A protein surface that mixes oily side chains with charged ones poses an awkward problem: a binder has to bury the first kind without stranding the second away from water. Our target, a secreted protein or lipoprotein from Streptomyces, possibly just one domain of it, presented such a surface across helices, strands and loops.

The target sequence was: MATAEVLAAYRQYLAEVTKAYARASTEGTDIEKYSSGAALATVQSETKAMNKAGQVTTGKPGSTPEVTAISLDRTVPKATITDCMDVSRWTLVDGATRKEVGLPTERLTRYVDVISVEKWRKQWIVIEEKPQERTC

The starting minibinder, 76 residues long, was: MEFDFSDSSITVDELFDFVDEEIKKYKTKDLEKLFKILEALISGGPMFQMIVYARLKKKYPDIIKEFEEWLKKKKQ

Co-folded model of the target and the binder:
């Protein structure tokens, strides 16, 4: 089913994002297989900034994705994923000391994320993430 | 001016530069306005906002300490 393929591609994208942030680099990941556009550019920009600061992540994001729109009758099929992202166990640390970067406890750690995906050839790929200022 | 912290086209460097300029502008003139900007920065939760906050904490440790104390008082 198309919705299952969309969610599987999104899970692979999240796995590659998690790998990239854990090493502050997209080198050696398959992120370009599962993303393009703004989504890929963001991961590349953020991991570069993390590398410059000597920071990496530990843990992984929690994800509760649902396909909330899908349009297959297009030249480029499209879908929308709405996810309840939980980053409470996905933390930024100093790469050398492994000490957590101190962030305020008031930060939003569970939020709605709206993800745009497109099917290029036979592969669903993540094009854009738009975090919402809405908890879930 | 409202800044859209959910805009995925904004880079870490661009967001840092924006907040850096706001700190320089308001640190001696309007701390309440500056703290509201910093509060908006941390309320979104995206990783790139947190990366920017970490850089700000390194560059402006005293301002960030005051901001964090302001947050605690607001919570009481």
């Amino acid at each position: 089913m198309a919705t299952a393929e969309v969610l599987a591609a999104y899970r692979q994208y999240l796995a590659e994002v998690t790998k990239a942030y854990a090493r502050a680099s997209t080198e050696g990941t398959d992120i370009e297989k599962y993303s393009s556009g703004a989504a890929l550019a963001t991961v590349q920009s953020e991991t570069k900034a993390m590398n410059k600061a000597g920071q990496v992540t530990t843990g992984k994001p929690g994800s509760t994705p649902e396909v909330t729109a899908i349009s297959l009758d297009r030249t480029v099929p499209k879908a929308t994923i709405t996810d309840c992202m939980d980053v409470s166990r996905w933390t930024l640390v100093d790469g050398a000391t492994r000490k957590e970067v101190g962030l305020p406890t008031e930060r939003l750690t569970r939020y709605v994320d709206v993800i745009s995906v497109e099917k290029w050839r036979k592969q669903w790929i993540v094009i854009e993430e738009k975090p919402q200022e809405r908890t879930c | 001016m409202e800044f859209d912290f959910s805009d995925s086209s904004i880079t870490v460097d661009e967001l840092f530069d924006f907040v850096d300029e706001e700190i320089k502008k308001y640190k001696t003139k309007d701390l309440e306005k500056l703290f509201k900007i910093l509060e908006a920065l941390i309320s979104g939760g995206p990783m790139f906002q947190m990366i920017v906050y970490a850089r700000l904490k390194k560059k402006y440790p005293d301002i960030i300490k005051e901001f964090e104390e302001w947050l605690k008082k607001k919570k009481q």

Every structure and binding effect described here was predicted by computer, and none was measured in a laboratory. Each design was made from the best so far, the baseline, and compared with it.

We began with G44L/V52A. The binder's loop residue Gly44 grazed target Leu108 and Tyr111, while Val52 had no stable partner. Predicted binding was about the same, so the baseline stood. The design could not be placed reliably on the target, leaving no contacts to interpret.

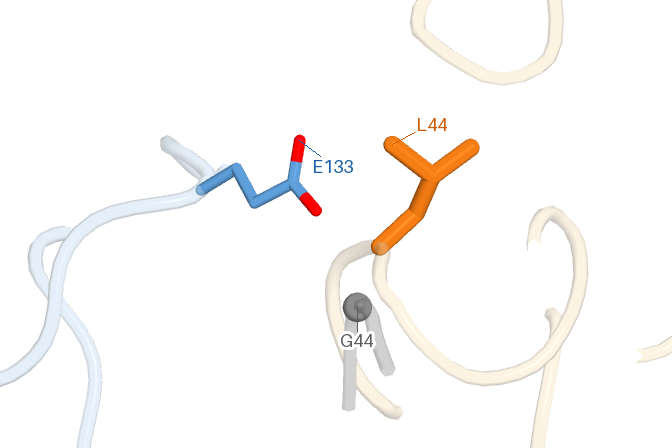
G44L is shown near target Glu133, with the old side chain gray, the new one orange and target residues blue. Each close-up shows one of several predicted models, with close polar atoms joined by dashes; some don't hold up in repeat predictions, and the text doesn't count them.

Next came K27N/M50A. Binder Lys27 made no lasting contact, and Met50, in the third helix, rested on target Leu103 and Arg107. Predicted binding was stronger, and this became the baseline. Ala50 still touched Leu103, while the backbone of binder Gly45 gained a hydrogen bond to Arg107. The smaller side chain may have let the loop settle differently, though neither substitution was tested alone.

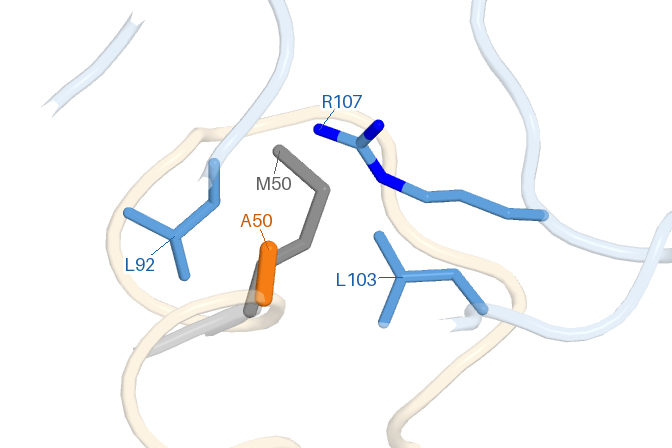
M50A is shown with target Leu92, Leu103 and Arg107.

P46A replaced a binder loop proline that lay against target Pro131. It strengthened predicted binding and was kept. Alanine preserved the contact, and binder Ser43 gained a hydrogen bond to target Glu133. Proline's ring restricts the backbone, so removing it probably freed the loop to fit.

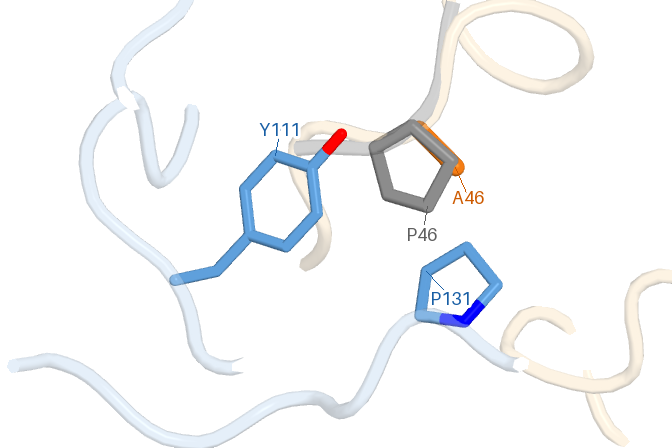
P46A is shown with target Tyr111 and Pro131.

In V12W/I42H/A50W/K58V, the original residues touched target Ala49, Pro104, Leu103 and, faintly, Ala53, respectively. Predicted binding was far weaker. No dependable arrangement emerged; the tryptophans may have crowded the interface, but no single substitution could be blamed.

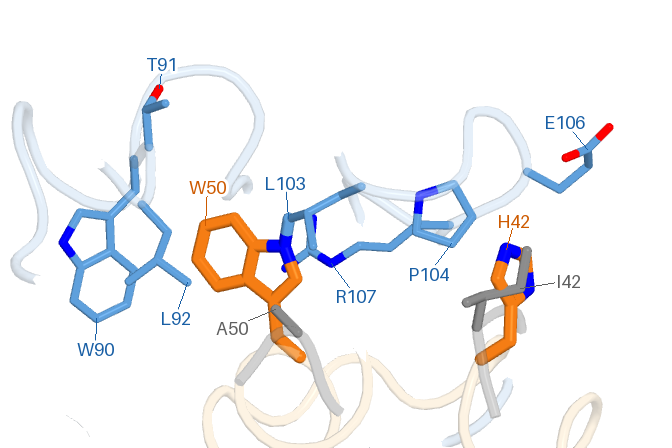
A50W and I42H are shown with target Trp90, Leu103, Pro104 and Arg107.

S6A/F48E/A54G/K75S changed binder residues lying against target Glu133, Glu46, Val101 and Glu106, in that order. Predicted binding hardly moved, and the baseline stayed. The new Glu48 sat near the like charge of target Glu46, and the other contacts faded. A hydrogen bond from binder Lys57 to the target's Val101 backbone may have compensated.

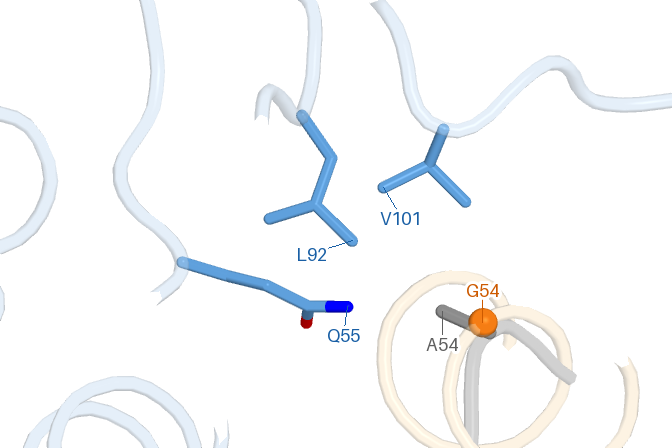
A54G is shown with target Gln55, Leu92 and Val101.

Then we had G44L/A46S/I51L. Gly44 skimmed target Arg107, Leu108 and Glu133, Ala46 met target Pro131, and Ile51 leaned on target Glu46 and Met50. The result was essentially unchanged predicted binding, so nothing was adopted. Leu44 nestled among target Leu108, Tyr111 and Pro131 through Glu133, Leu51 reached target Leu92, and binder Ser43 paired backbones with Leu108. Losing the bond from Gly45 to target Arg107 perhaps offset these gains.

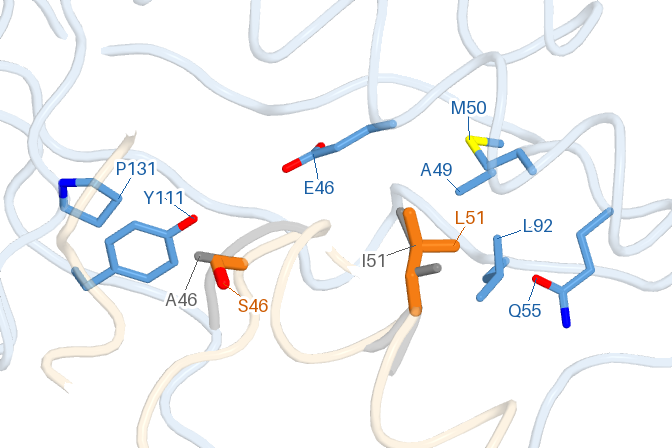
I51L and A46S are shown with target Glu46, Met50, Leu92, Tyr111 and Pro131.

I42V/G44Y shortened the isoleucine resting on target Pro104 and enlarged that same lightly touching glycine. The design was predicted to bind much more weakly. The binder shifted, Val42 ended up against target Glu133, and the loop lost its hydrogen bonds to target Arg107, Leu108 and Glu133. Tyr44 made only glancing contact, suggesting that its rigid ring did not fit where leucine had.

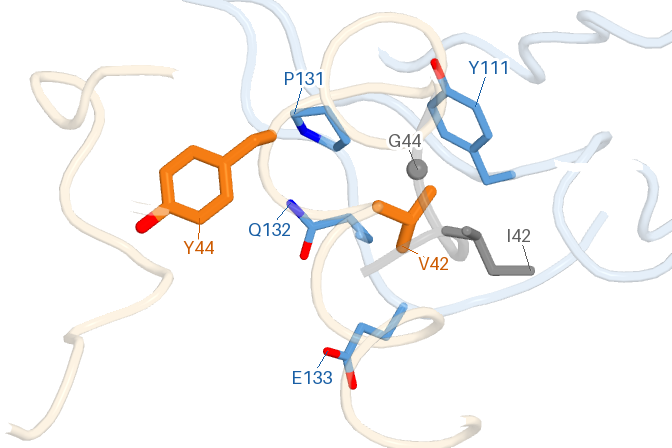
I42V and G44Y are shown with target Tyr111, Pro131, Gln132 and Glu133, the baseline superimposed on this design.

G44L/A46S/A50M/I51L combined the earlier trio with a change at Ala50, which touched target Leu103. Predicted binding grew stronger, and all four substitutions entered the baseline. Both leucines sat much as before, while binder Met50 spread across target Leu103, Pro104 and Arg107. Since the trio alone had been neutral, methionine made the difference here. Its earlier removal had accompanied a gain, so its value probably depended on the neighboring residues.

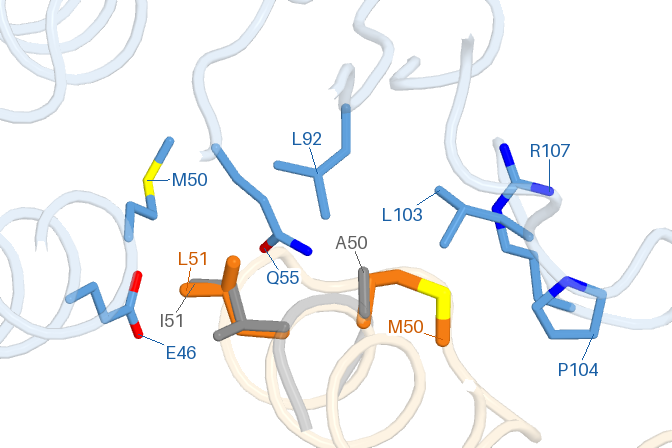
I51L and A50M are shown with target Met50, Leu92, Leu103, Pro104 and Arg107.

With N27P/F48A, the binder's Asn27 had no steady partner, and Phe48 by now only brushed target Glu46. Predicted binding became far weaker. Binder Met47 lost target Thr57, and binder Met50 lost target Pro104. Proline might have distorted the fold from a distance, but this design could not separate the two substitutions.

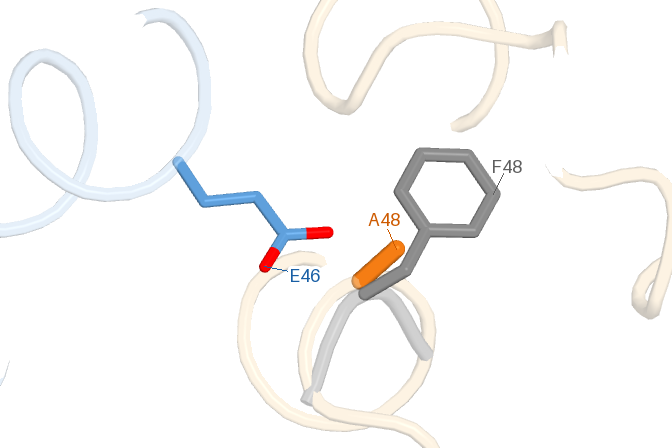
F48A is shown with target Glu46.

L44P/R55E/K57T/K58L altered the leucine seated by target Leu108 and Tyr111, the lysine bonded to the target's Gly102 backbone, and Arg55 and Lys58, which grazed target Ala49 and Ala53. Much weaker predicted binding followed, with no trustworthy placement. A stiffened loop, a lost hydrogen bond and reduced positive charge were all possible causes.

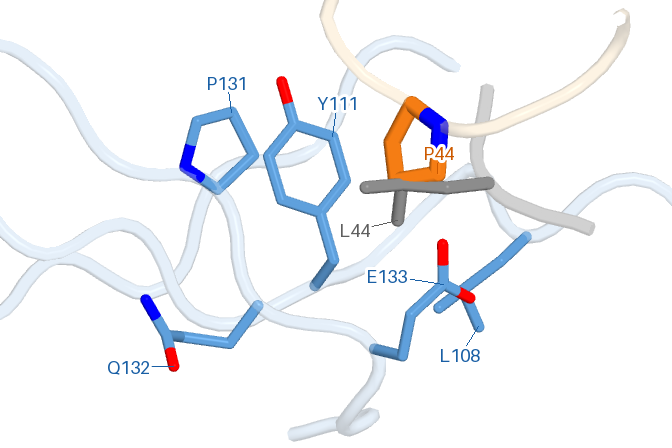
L44P is shown with target Leu108, Tyr111 and Pro131 through Glu133.

In L15K/D30N/F48A, binder Leu15 and Asp30 had no regular target contact, and Phe48 again just skimmed target Glu46. Predicted binding came out stronger, giving a new baseline. Lys15 and Asn30 stayed clear of the target, yet binder Ser8 bonded to the target's Glu129 backbone, Val12 met target Glu46, and Met47 reached target Leu92. The cause was unclear, but Ala48 was evidently tolerable, which cast suspicion on Pro27 in the earlier design.

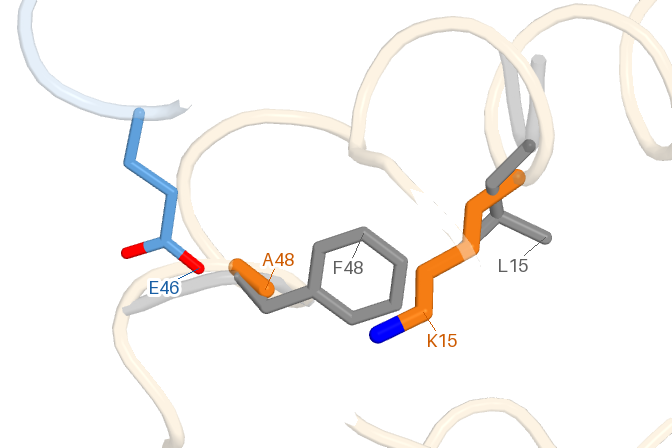
F48A and L15K are shown with target Glu46.

S8A/T11R/A48K changed that bonded serine, a threonine without a partner, and the alanine near target Glu46. Predicted binding was weaker. Lys48 formed a salt bridge with Glu46, but Ala8 lacked a hydroxyl for the bond to target Glu129. The new charge pair may have been too poor a replacement, since charges pay to shed water.

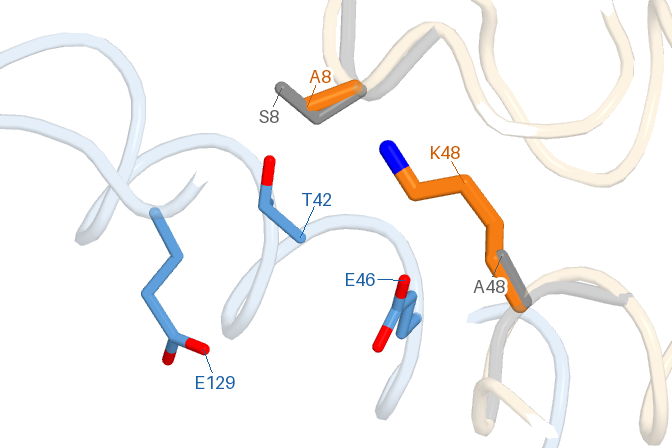
S8A and A48K are shown with target Thr42, Glu46 and Glu129.

For I42L/A48G/Y53H/R55D, binder Ile42 and Tyr53 both lay on target Pro104, while Ala48 and Arg55 grazed target Glu46 and Ala49. This design had far weaker predicted binding. Leu42 and His53 still met Pro104, but Ser43 and Leu44 lost hold of target Leu108, and Ser8 lost target Glu129. Glycine and aspartate may also have destabilized the third helix.

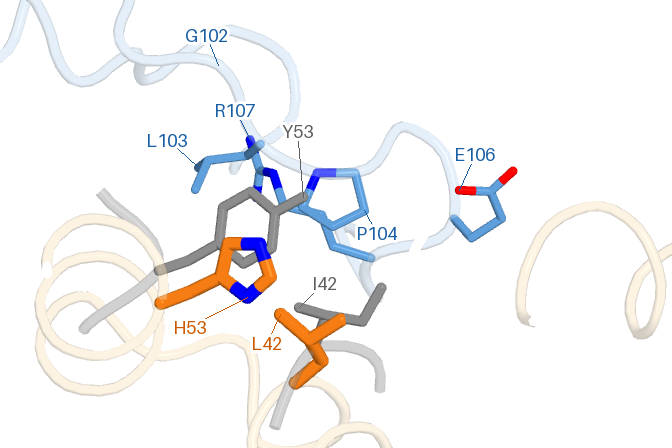
I42L and Y53H are shown with target Gly102, Leu103, Pro104, Glu106 and Arg107.

G45W/M47W/A54L/K58F came next. Gly45 paired backbones with target Leu108, and Met47 sat among target Tyr21, Thr57, Trp90 and Leu92. Ala54 skimmed target Val101 and nearby residues, and Lys58 bonded to the target's Ala53 backbone. Predicted binding weakened. Both tryptophans touched broad areas, but the backbone pairing with Leu108 disappeared, as did the hydrogen bonds from Ser8 and Lys58. The added bulk seemed to displace well-aligned polar contacts.

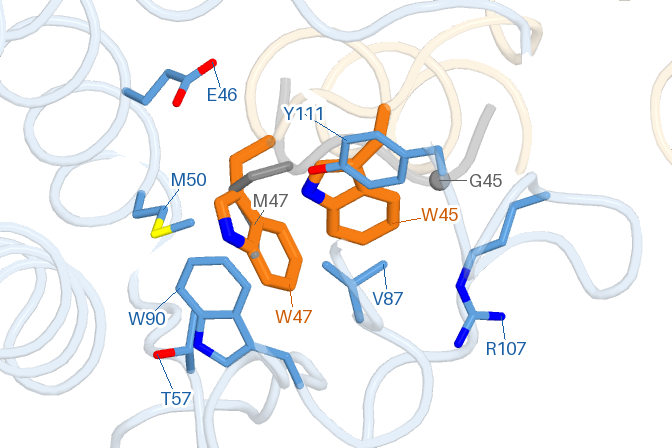
M47W and G45W are shown with target Thr57, Val87, Trp90, Arg107 and Tyr111.

In D17N/E22Q/V52A/Y53W, only Tyr53 had a steady partner, target Pro104. The substitutions yielded stronger predicted binding and were carried forward. Trp53 covered both Leu103 and Pro104 of the target, plausibly because its larger ring suited that nonpolar patch. Removing two negative charges could also have helped beside the target's glutamates, so the credit remained unassigned.

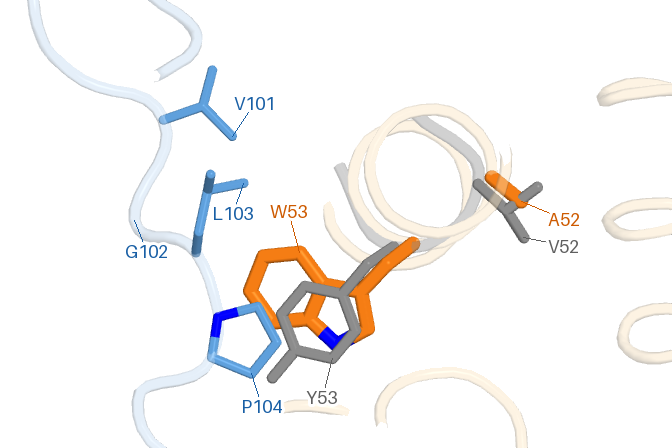
Y53W and V52A are shown with target Val101, Gly102, Leu103 and Pro104.

S46P replaced a binder serine that lightly touched target Tyr111 and Pro131. Predicted binding was far weaker, and the baseline held. Proline made fuller contact with both, so contacts did not explain the loss. Together with P46A, this suggested that the loop needed backbone freedom or an amide hydrogen here.

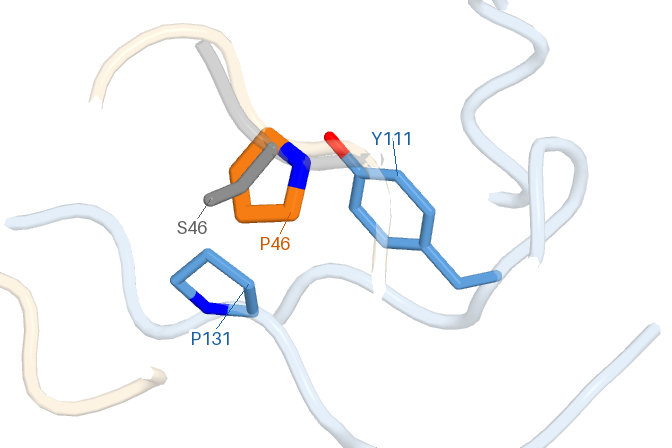
S46P is shown with target Tyr111 and Pro131.

The best design overall was therefore the one that added D17N/E22Q/V52A/Y53W, with a confidently modelled interface and far stronger predicted binding than the start.

Its sequence was: MEFDFSDSSITVDEKFNFVDEQIKKYNTKNLEKLFKILEALISLGSMAQMLAWARLKKKYPDIIKEFEEWLKKKKQ

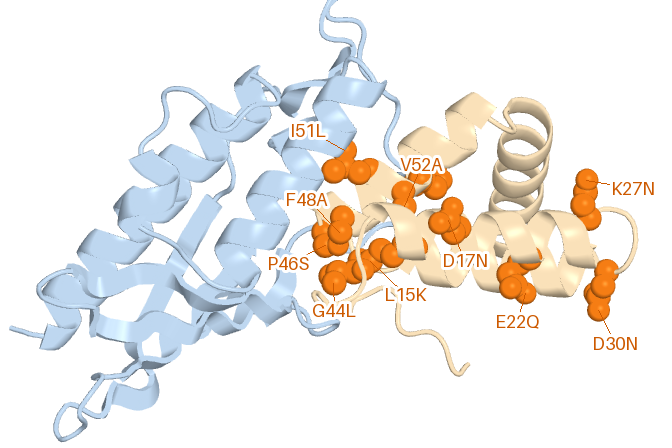
The whole final complex is shown with the target pale blue, the binder pale orange and side chains differing from the start as orange spheres.

What did this target want? The predictions favored nonpolar side chains on the binder's third helix: Met47 against target Tyr21, Thr57, Trp90 and Leu92, Leu51 against target Met50 and Leu92, and Met50 and Trp53 over target Leu103 and Pro104, with Ile42 nearby. In the preceding loop, they favored Leu44 beside target Tyr111 and Pro131, glycine at 45 and a small residue at 46, with Ser43 and Gly45 pairing backbones with target Leu108. Hydrogen bonds from Ser8 to target Glu129, Ser43 to target Glu133 and Lys57 to target Gly102 completed the interface, and alanine sufficed at binder position 48.

The predictions argued most clearly against proline at binder position 46. More tentatively, because the substitutions came in groups, they disfavored proline at 27 or 44, tyrosine at 44, tryptophan at 12, 45, 47 or 50, replacing Ile42, and trading the Ser8 hydrogen bond for a salt bridge.